The surface covered by this binder is largely one helical face, together with neighbouring loops and a little of a strand. It belongs to a two-component system response regulator from Leptolyngbyaceae, and the binder is a nanobody. All structures and binding effects described here are computed predictions, not measurements.

Target sequence: MYTVLIIDDDFSIRIATQASIEIVAGWKTLLAASGAEGLTIAQAESPDVILLDVMMPEMDGVTTLRHLRSHPATRSIPVILFTSAIPESDPRVFSELSILGIISKPFDATELVEQMQALLQEKKYSGGQFA

Starting nanobody: QVQLVESGGGSVQAGGSLRLSCAASGSINSFYTLGWFRQAPGKEREGVAALVLILGYTYYANSVKGRFTVSLDNAKNTVYLQMNSLKPEDTALYYCAATKVSEDSRSSRGRIYYWGQGTQVTVSA

Folding the sequences together gives this model.
């Protein structure tokens, strides 16, 4: 069983994502409505994985990820980007910041959980390291 | 075109109850989420309660958990928010909102929001 921190500023997406993970996977979820709130919760709760929206006002997902990687309490937490649009103008972000993978919106609840399971299982078998 | 119309707002003393209604012009089962938001003066709009219809999942904000209940009447295309044990902090303009999955890849790739006009809830000490 995993505890997943969902960081997404869109209320409907955040709640639908929580519903999908809890109902289909039976995992636990924590919710953050902003990057700043997400950083606070990640430090306090040490989730097993973070599902992180990229397109957020004020503190976007890339900036949030940089902060996660810079703090000792959170720098090793696996991060999956969860986005409706992949930033094509900065491919260096993915190689520098060590993400587990990217899952696209919109999503089917079963498809979301299957993709998360595949990414988490790949980490487990590869003995993955995260910076 | 989807229209959402809220009703049931009003003034009540602390400890009282109100039931808000949100009538939809189309089939309510066509939505992915249905929910209630509120906005107090000078504050940002916040999600209060929501239904994720296909999953049968109900969400409540911590500030209202145990006091508010969201429910659905499919025959009337109406979602309700039963608000009990009201506090002055619950004073706000309450909005019904619904989302559908967008097929247009340019429009945020997920959700189209439909909003009602809002109904005022005022809770006096």

Numbering runs sequentially along each chain, without an antibody scheme. At the start, the nanobody's CDR2 lies along the target helix from Phe11 to Ile23, while CDR3 meets the helix's beginning and nearby loops. Every mutation is in the nanobody, and each variant is built on and compared with the baseline, the best design so far.

We begin with p.Ser108Leu and p.Tyr113Val in CDR3. The Ser108 backbone hydrogen-bonds to target Ser84, while Tyr113 rests against target Asp10 and Ser12 and hydrogen-bonds to both. The variant is predicted to behave as a severely compromised binder. No reliable pose emerges. Valine cannot reproduce tyrosine's side-chain hydrogen bonding, a plausible cause, although either mutation could be responsible.

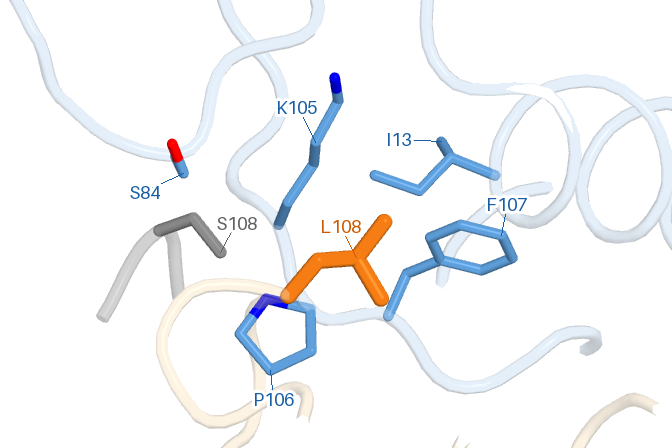
Mutation p.Ser108Leu overlaid on the baseline pose near target Ser84, Lys105 and Pro106, with the old side chain gray, the new one orange and target residues blue. Here and below, any dashes link polar atoms that lie close in one sampled model; the discussion ignores those that don't recur across predictions.

Now take p.Tyr57Leu with p.Arg109Pro. In CDR2, Tyr57 lies across target Ile15, Gln18, Ala19, Glu22 and Ile23, hydrogen-bonding to Gln18 and Glu22; Arg109 only grazes target Ser84 and Lys105. Next to the baseline, modelled binding is far worse. The nanobody cannot be placed with confidence. Leucine lacks the ring and hydroxyl, and proline constrains the backbone, so both are suspects.

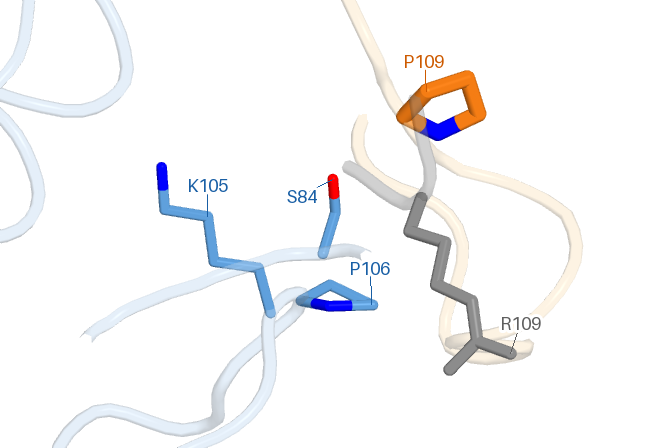
Mutation p.Arg109Pro overlaid on the baseline pose beside target Ser84, Lys105 and Pro106.

Mutations p.Tyr32Arg and p.Arg109Ser replace a CDR1 ring touching target Ala16 and the same peripheral arginine. Predicted binding is worse than the baseline's, and the pose is again uncertain. A charged arginine may suit the nonpolar alanine poorly, but the two effects cannot be separated.

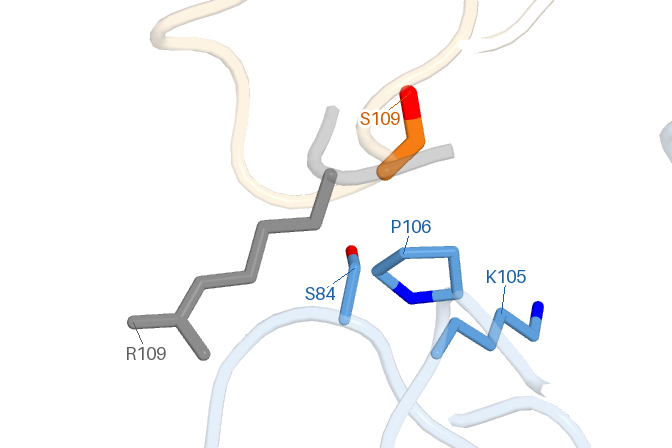
Mutation p.Arg109Ser overlaid on the baseline pose beside target Ser84, Lys105 and Pro106.

Arg106 in CDR3 has no lasting contact with the target. If p.Arg106Tyr is introduced, the predicted verdict is essentially no change. The tyrosine settles against target Pro106, a common pairing of rings that apparently adds little here. The baseline stays.

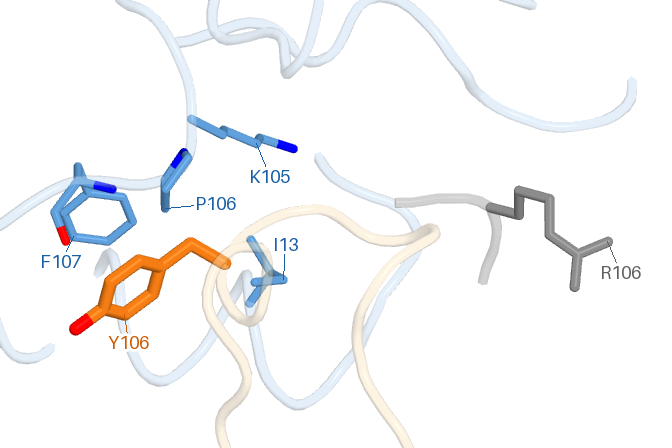
Mutation p.Arg106Tyr near target Lys105, Pro106 and Phe107, with the old binder overlaid on the new pose.

Mutation p.Val101Thr alters another CDR3 residue without a consistent partner. The nanobody bearing it is expected to stick better than the baseline. Threonine brushes target Ile13, Pro106 and Phe107. It keeps valine's branched shape while adding a hydroxyl, which may suit a partly exposed site, though such faint contacts explain little. This variant becomes the baseline.

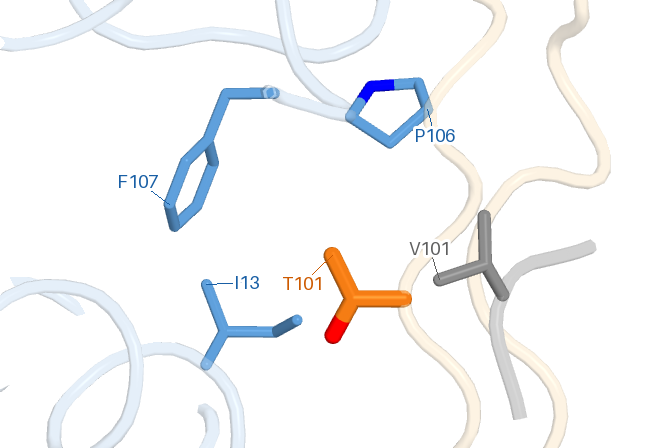
Mutation p.Val101Thr near target Ile13, Pro106 and Phe107.

Next come p.Lys100Glu and p.Glu103Gly. Lys100 stays clear of the target, and Glu103 skims target Pro106 and Asp108. So edited, the nanobody is predicted to bind more strongly. Neither new residue holds a contact. Removing an acid near target Asp108, or freeing the loop, might help, but neither mutation is tested alone. Both are carried forward.

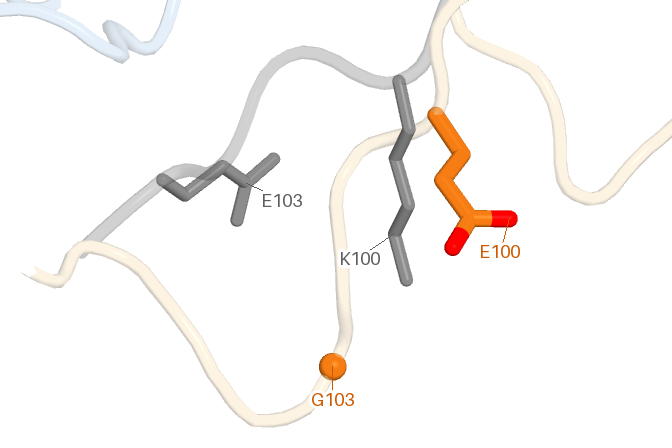
Mutations p.Lys100Glu and p.Glu103Gly, with the old binder overlaid on the new pose and no target residue close enough to draw.

Consider p.Tyr57Trp with p.Ser108Lys. Tyr57 still spans the helix and hydrogen-bonds to target Gln18 and Glu22, whereas Ser108 now has no stable partner. This variant is modelled as a much weaker binder, with no trustworthy pose. Both replacements of Tyr57 remove its hydroxyl, suggesting that those bonds matter, though each comes with a second mutation.

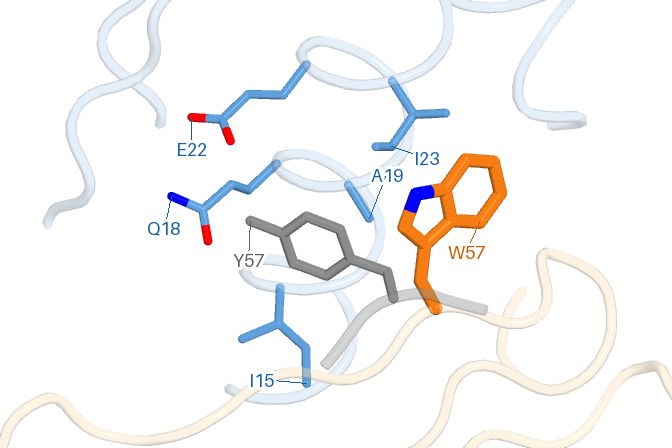
Mutation p.Tyr57Trp beside target Ile15, Gln18, Ala19, Glu22 and Ile23.

Mutations p.Ser30Glu in CDR1 and p.Ile54Leu in CDR2 change residues that do not engage the target. Compared with the baseline, the variant is predicted to bind better. The new side chains also stay clear, so contacts do not explain the gain. The pair joins the baseline.

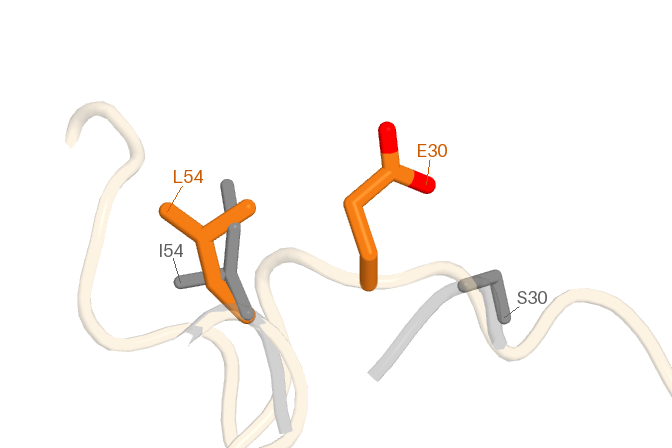
Mutations p.Ser30Glu and p.Ile54Leu, with the old binder overlaid on the new pose and no target residue close enough to draw.

With p.Gly110Tyr, a CDR3 position lacking any steady contact acquires a side chain. Computed binding is better than that of the baseline. The ring nestles against target Ile13, Lys105 and Pro106, probably covering nonpolar surface that glycine leaves open; even lysine offers a hydrocarbon stem. Tyr110 is kept.

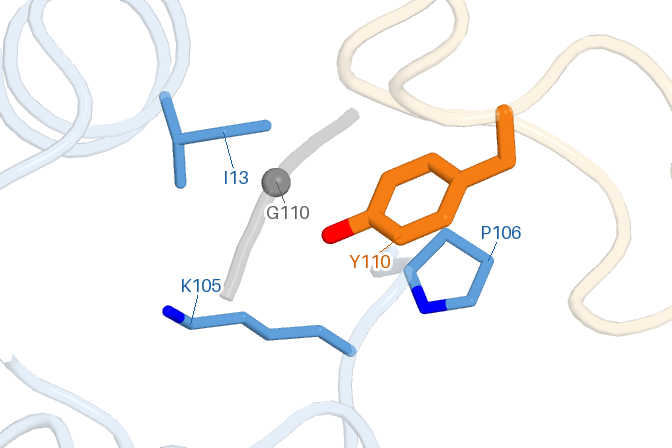
Mutation p.Gly110Tyr beside target Ile13, Lys105 and Pro106, with the old binder overlaid on the new pose.

Tyr59 in CDR2 sits against target Phe11, Ile15 and Leu31. If p.Tyr59Phe is introduced, the prediction is a large impairment. No dependable pose is found, although only a hydroxyl is gone. That group has no identified hydrogen bond to the target, so the contacts leave this sensitivity unexplained.

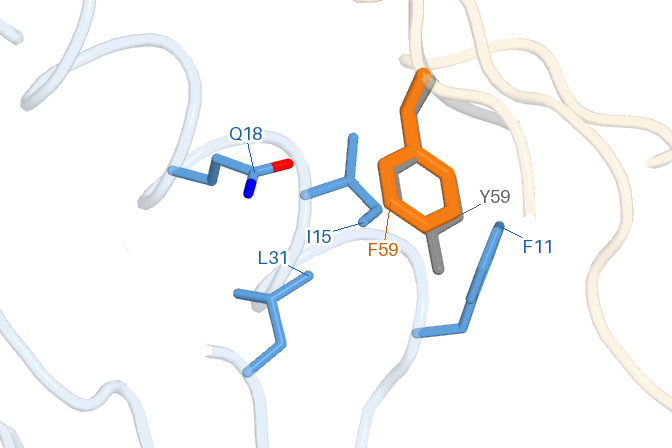
Mutation p.Tyr59Phe beside target Phe11, Ile15, Gln18 and Leu31.

Mutation p.Tyr113Glu replaces the ring that leans on and hydrogen-bonds to target Asp10 and Ser12. This nanobody is expected to stick far less well than the baseline. Glutamate makes no lasting contact, the pose shifts, and CDR2 loses contacts with target Ile15 and Ile23. Like valine earlier, it probably cannot replace the tyrosine's packing and bonding, and its charge may also repel Asp10.

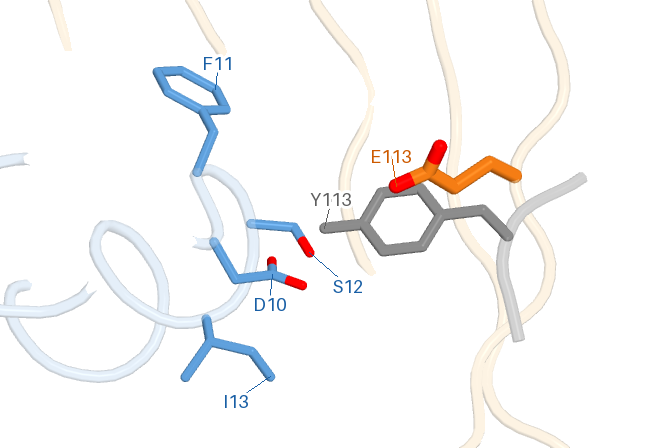
Mutation p.Tyr113Glu near target Asp10, Phe11, Ser12 and Ile13.

Now combine p.Gly103Pro and p.Tyr110Gly. Gly103 lightly touches target Phe107, and Tyr110 covers target Ile13, Lys105 and Pro106. With these mutations, the nanobody is predicted to bind much less strongly. Pro103 finds no partner, and Gly110 merely grazes target Ser12. The pose moves, gaining hydrogen bonds to that serine but losing some CDR2 packing. Undoing the helpful tyrosine likely contributes, and proline may add strain.

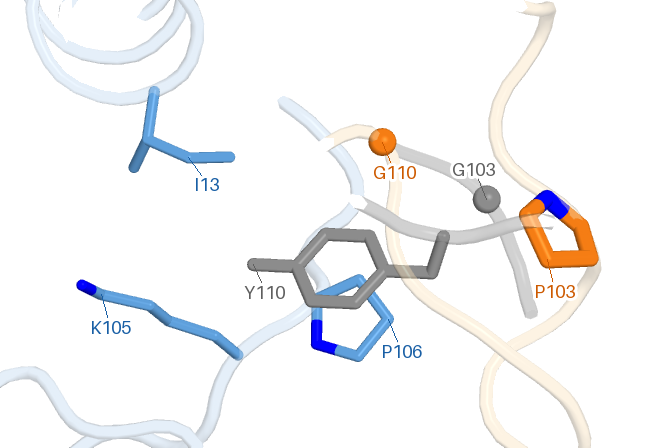
Mutations p.Gly103Pro and p.Tyr110Gly with target Ile13, Lys105 and Pro106.

Mutation p.Tyr59Thr returns to the ring beside target Phe11, Ile15 and Leu31. The variant behaves in the model as a badly compromised binder and has no convincing pose. Threonine offers a hydroxyl without the ring's reach. Taken with phenylalanine, this suggests that the whole tyrosine is needed.

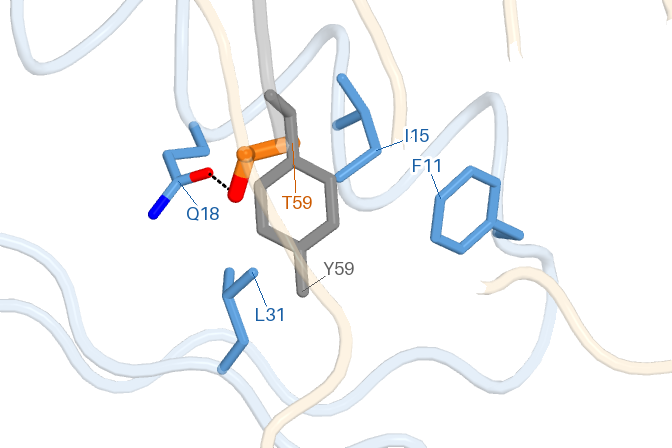
Mutation p.Tyr59Thr beside target Phe11, Ile15, Gln18 and Leu31.

Mutation p.Tyr59Asn changes that same ring, alongside p.Asp104Ala at a residue just brushing target Pro106. Next to the baseline, predicted binding is far worse. Asn59 touches target Ile15 and hydrogen-bonds to Gln18, but gives up Phe11 and Leu31. Ala104 has no partner, and nanobody Thr101 loses the packing it has by now acquired on the helix. The new bond seems poor compensation, though the alanine may share the blame.

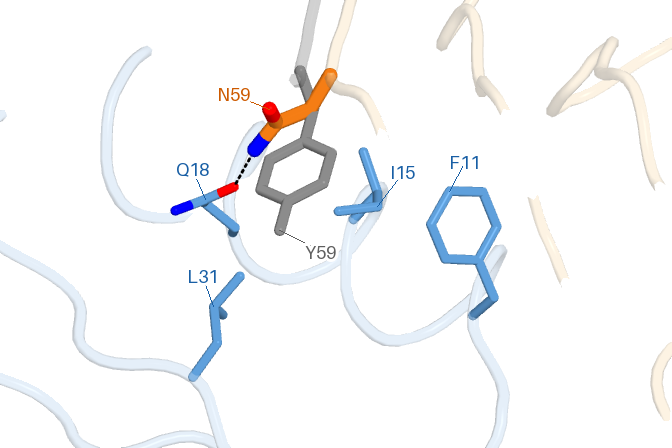
Mutation p.Tyr59Asn beside target Phe11, Ile15, Gln18 and Leu31.

Mutation p.Ser105Leu enlarges a CDR3 residue in glancing contact with target Pro106. Modelled binding falls far below the baseline's. Leucine presses against that proline, while nanobody Ala50 loses target Ile15. Perhaps the added bulk unsettles the fit elsewhere: a fuller local contact need not improve the interface.

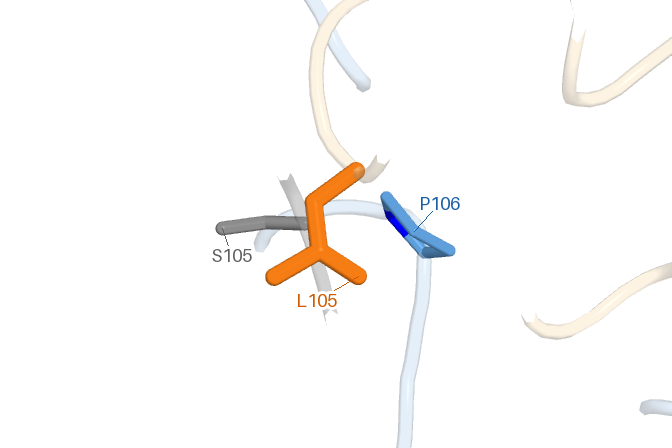
Mutation p.Ser105Leu beside target Pro106.

Leu55 in CDR2 covers target Ala19, Ser20 and Ile23. If p.Leu55Ala is introduced, the computed verdict is a large impairment. Alanine retains only a slight touch on Ile23. Nanobody Val52 also loses target Ala16, and Tyr110 loses target Ile13 and Pro106. Leucine's nonpolar bulk probably helps seat the whole binder.

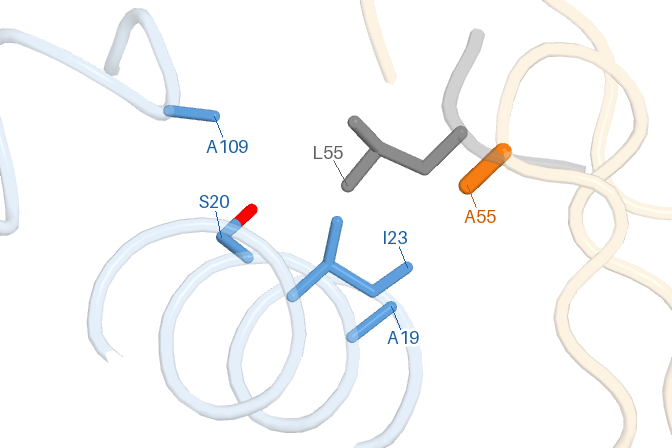
Mutation p.Leu55Ala near target Ala19, Ser20, Ile23 and Ala109.

The best design overall carries p.Ser30Glu, p.Ile54Leu, p.Lys100Glu, p.Val101Thr, p.Glu103Gly and p.Gly110Tyr. It is predicted to bind far better than the starting nanobody, with a confidently modelled interface.

Final nanobody: QVQLVESGGGSVQAGGSLRLSCAASGSINEFYTLGWFRQAPGKEREGVAALVLLLGYTYYANSVKGRFTVSLDNAKNTVYLQMNSLKPEDTALYYCAATETSGDSRSSRYRIYYWGQGTQVTVSA

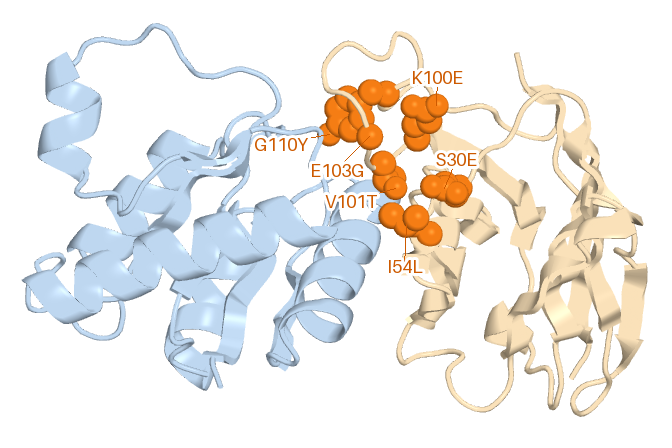
The final complex, with the target pale blue, the binder pale orange and side chains that differ from the start as orange spheres.

The predictions favor a binder that covers the target helix with nonpolar side chains and tyrosines. Nanobody Phe37, Ala50 and Val52 meet target Phe11, Ile15, Ala16 and Ala19, and position 55 wants leucine's bulk over target Ala19, Ser20 and Ile23. Tyrosine is preferred at 59 against target Phe11, Ile15 and Leu31, and apparently at 57, where it bonds to target Gln18 and Glu22.

In CDR3, they favor a small threonine at 101 against target Ser12, Ile13 and Ala16, a tyrosine at 110 over target Ile13, Lys105 and Pro106, and another at 113 bonding to target Asp10 and Ser12. Nanobody Arg111 forms a salt bridge with target Asp10, though it lies near the like charge of target Lys105 and is never varied. The predictions argue against shrinking nanobody Leu55, replacing Tyr59 even with phenylalanine, putting an acid at 113, or adding leucine's bulk at 105.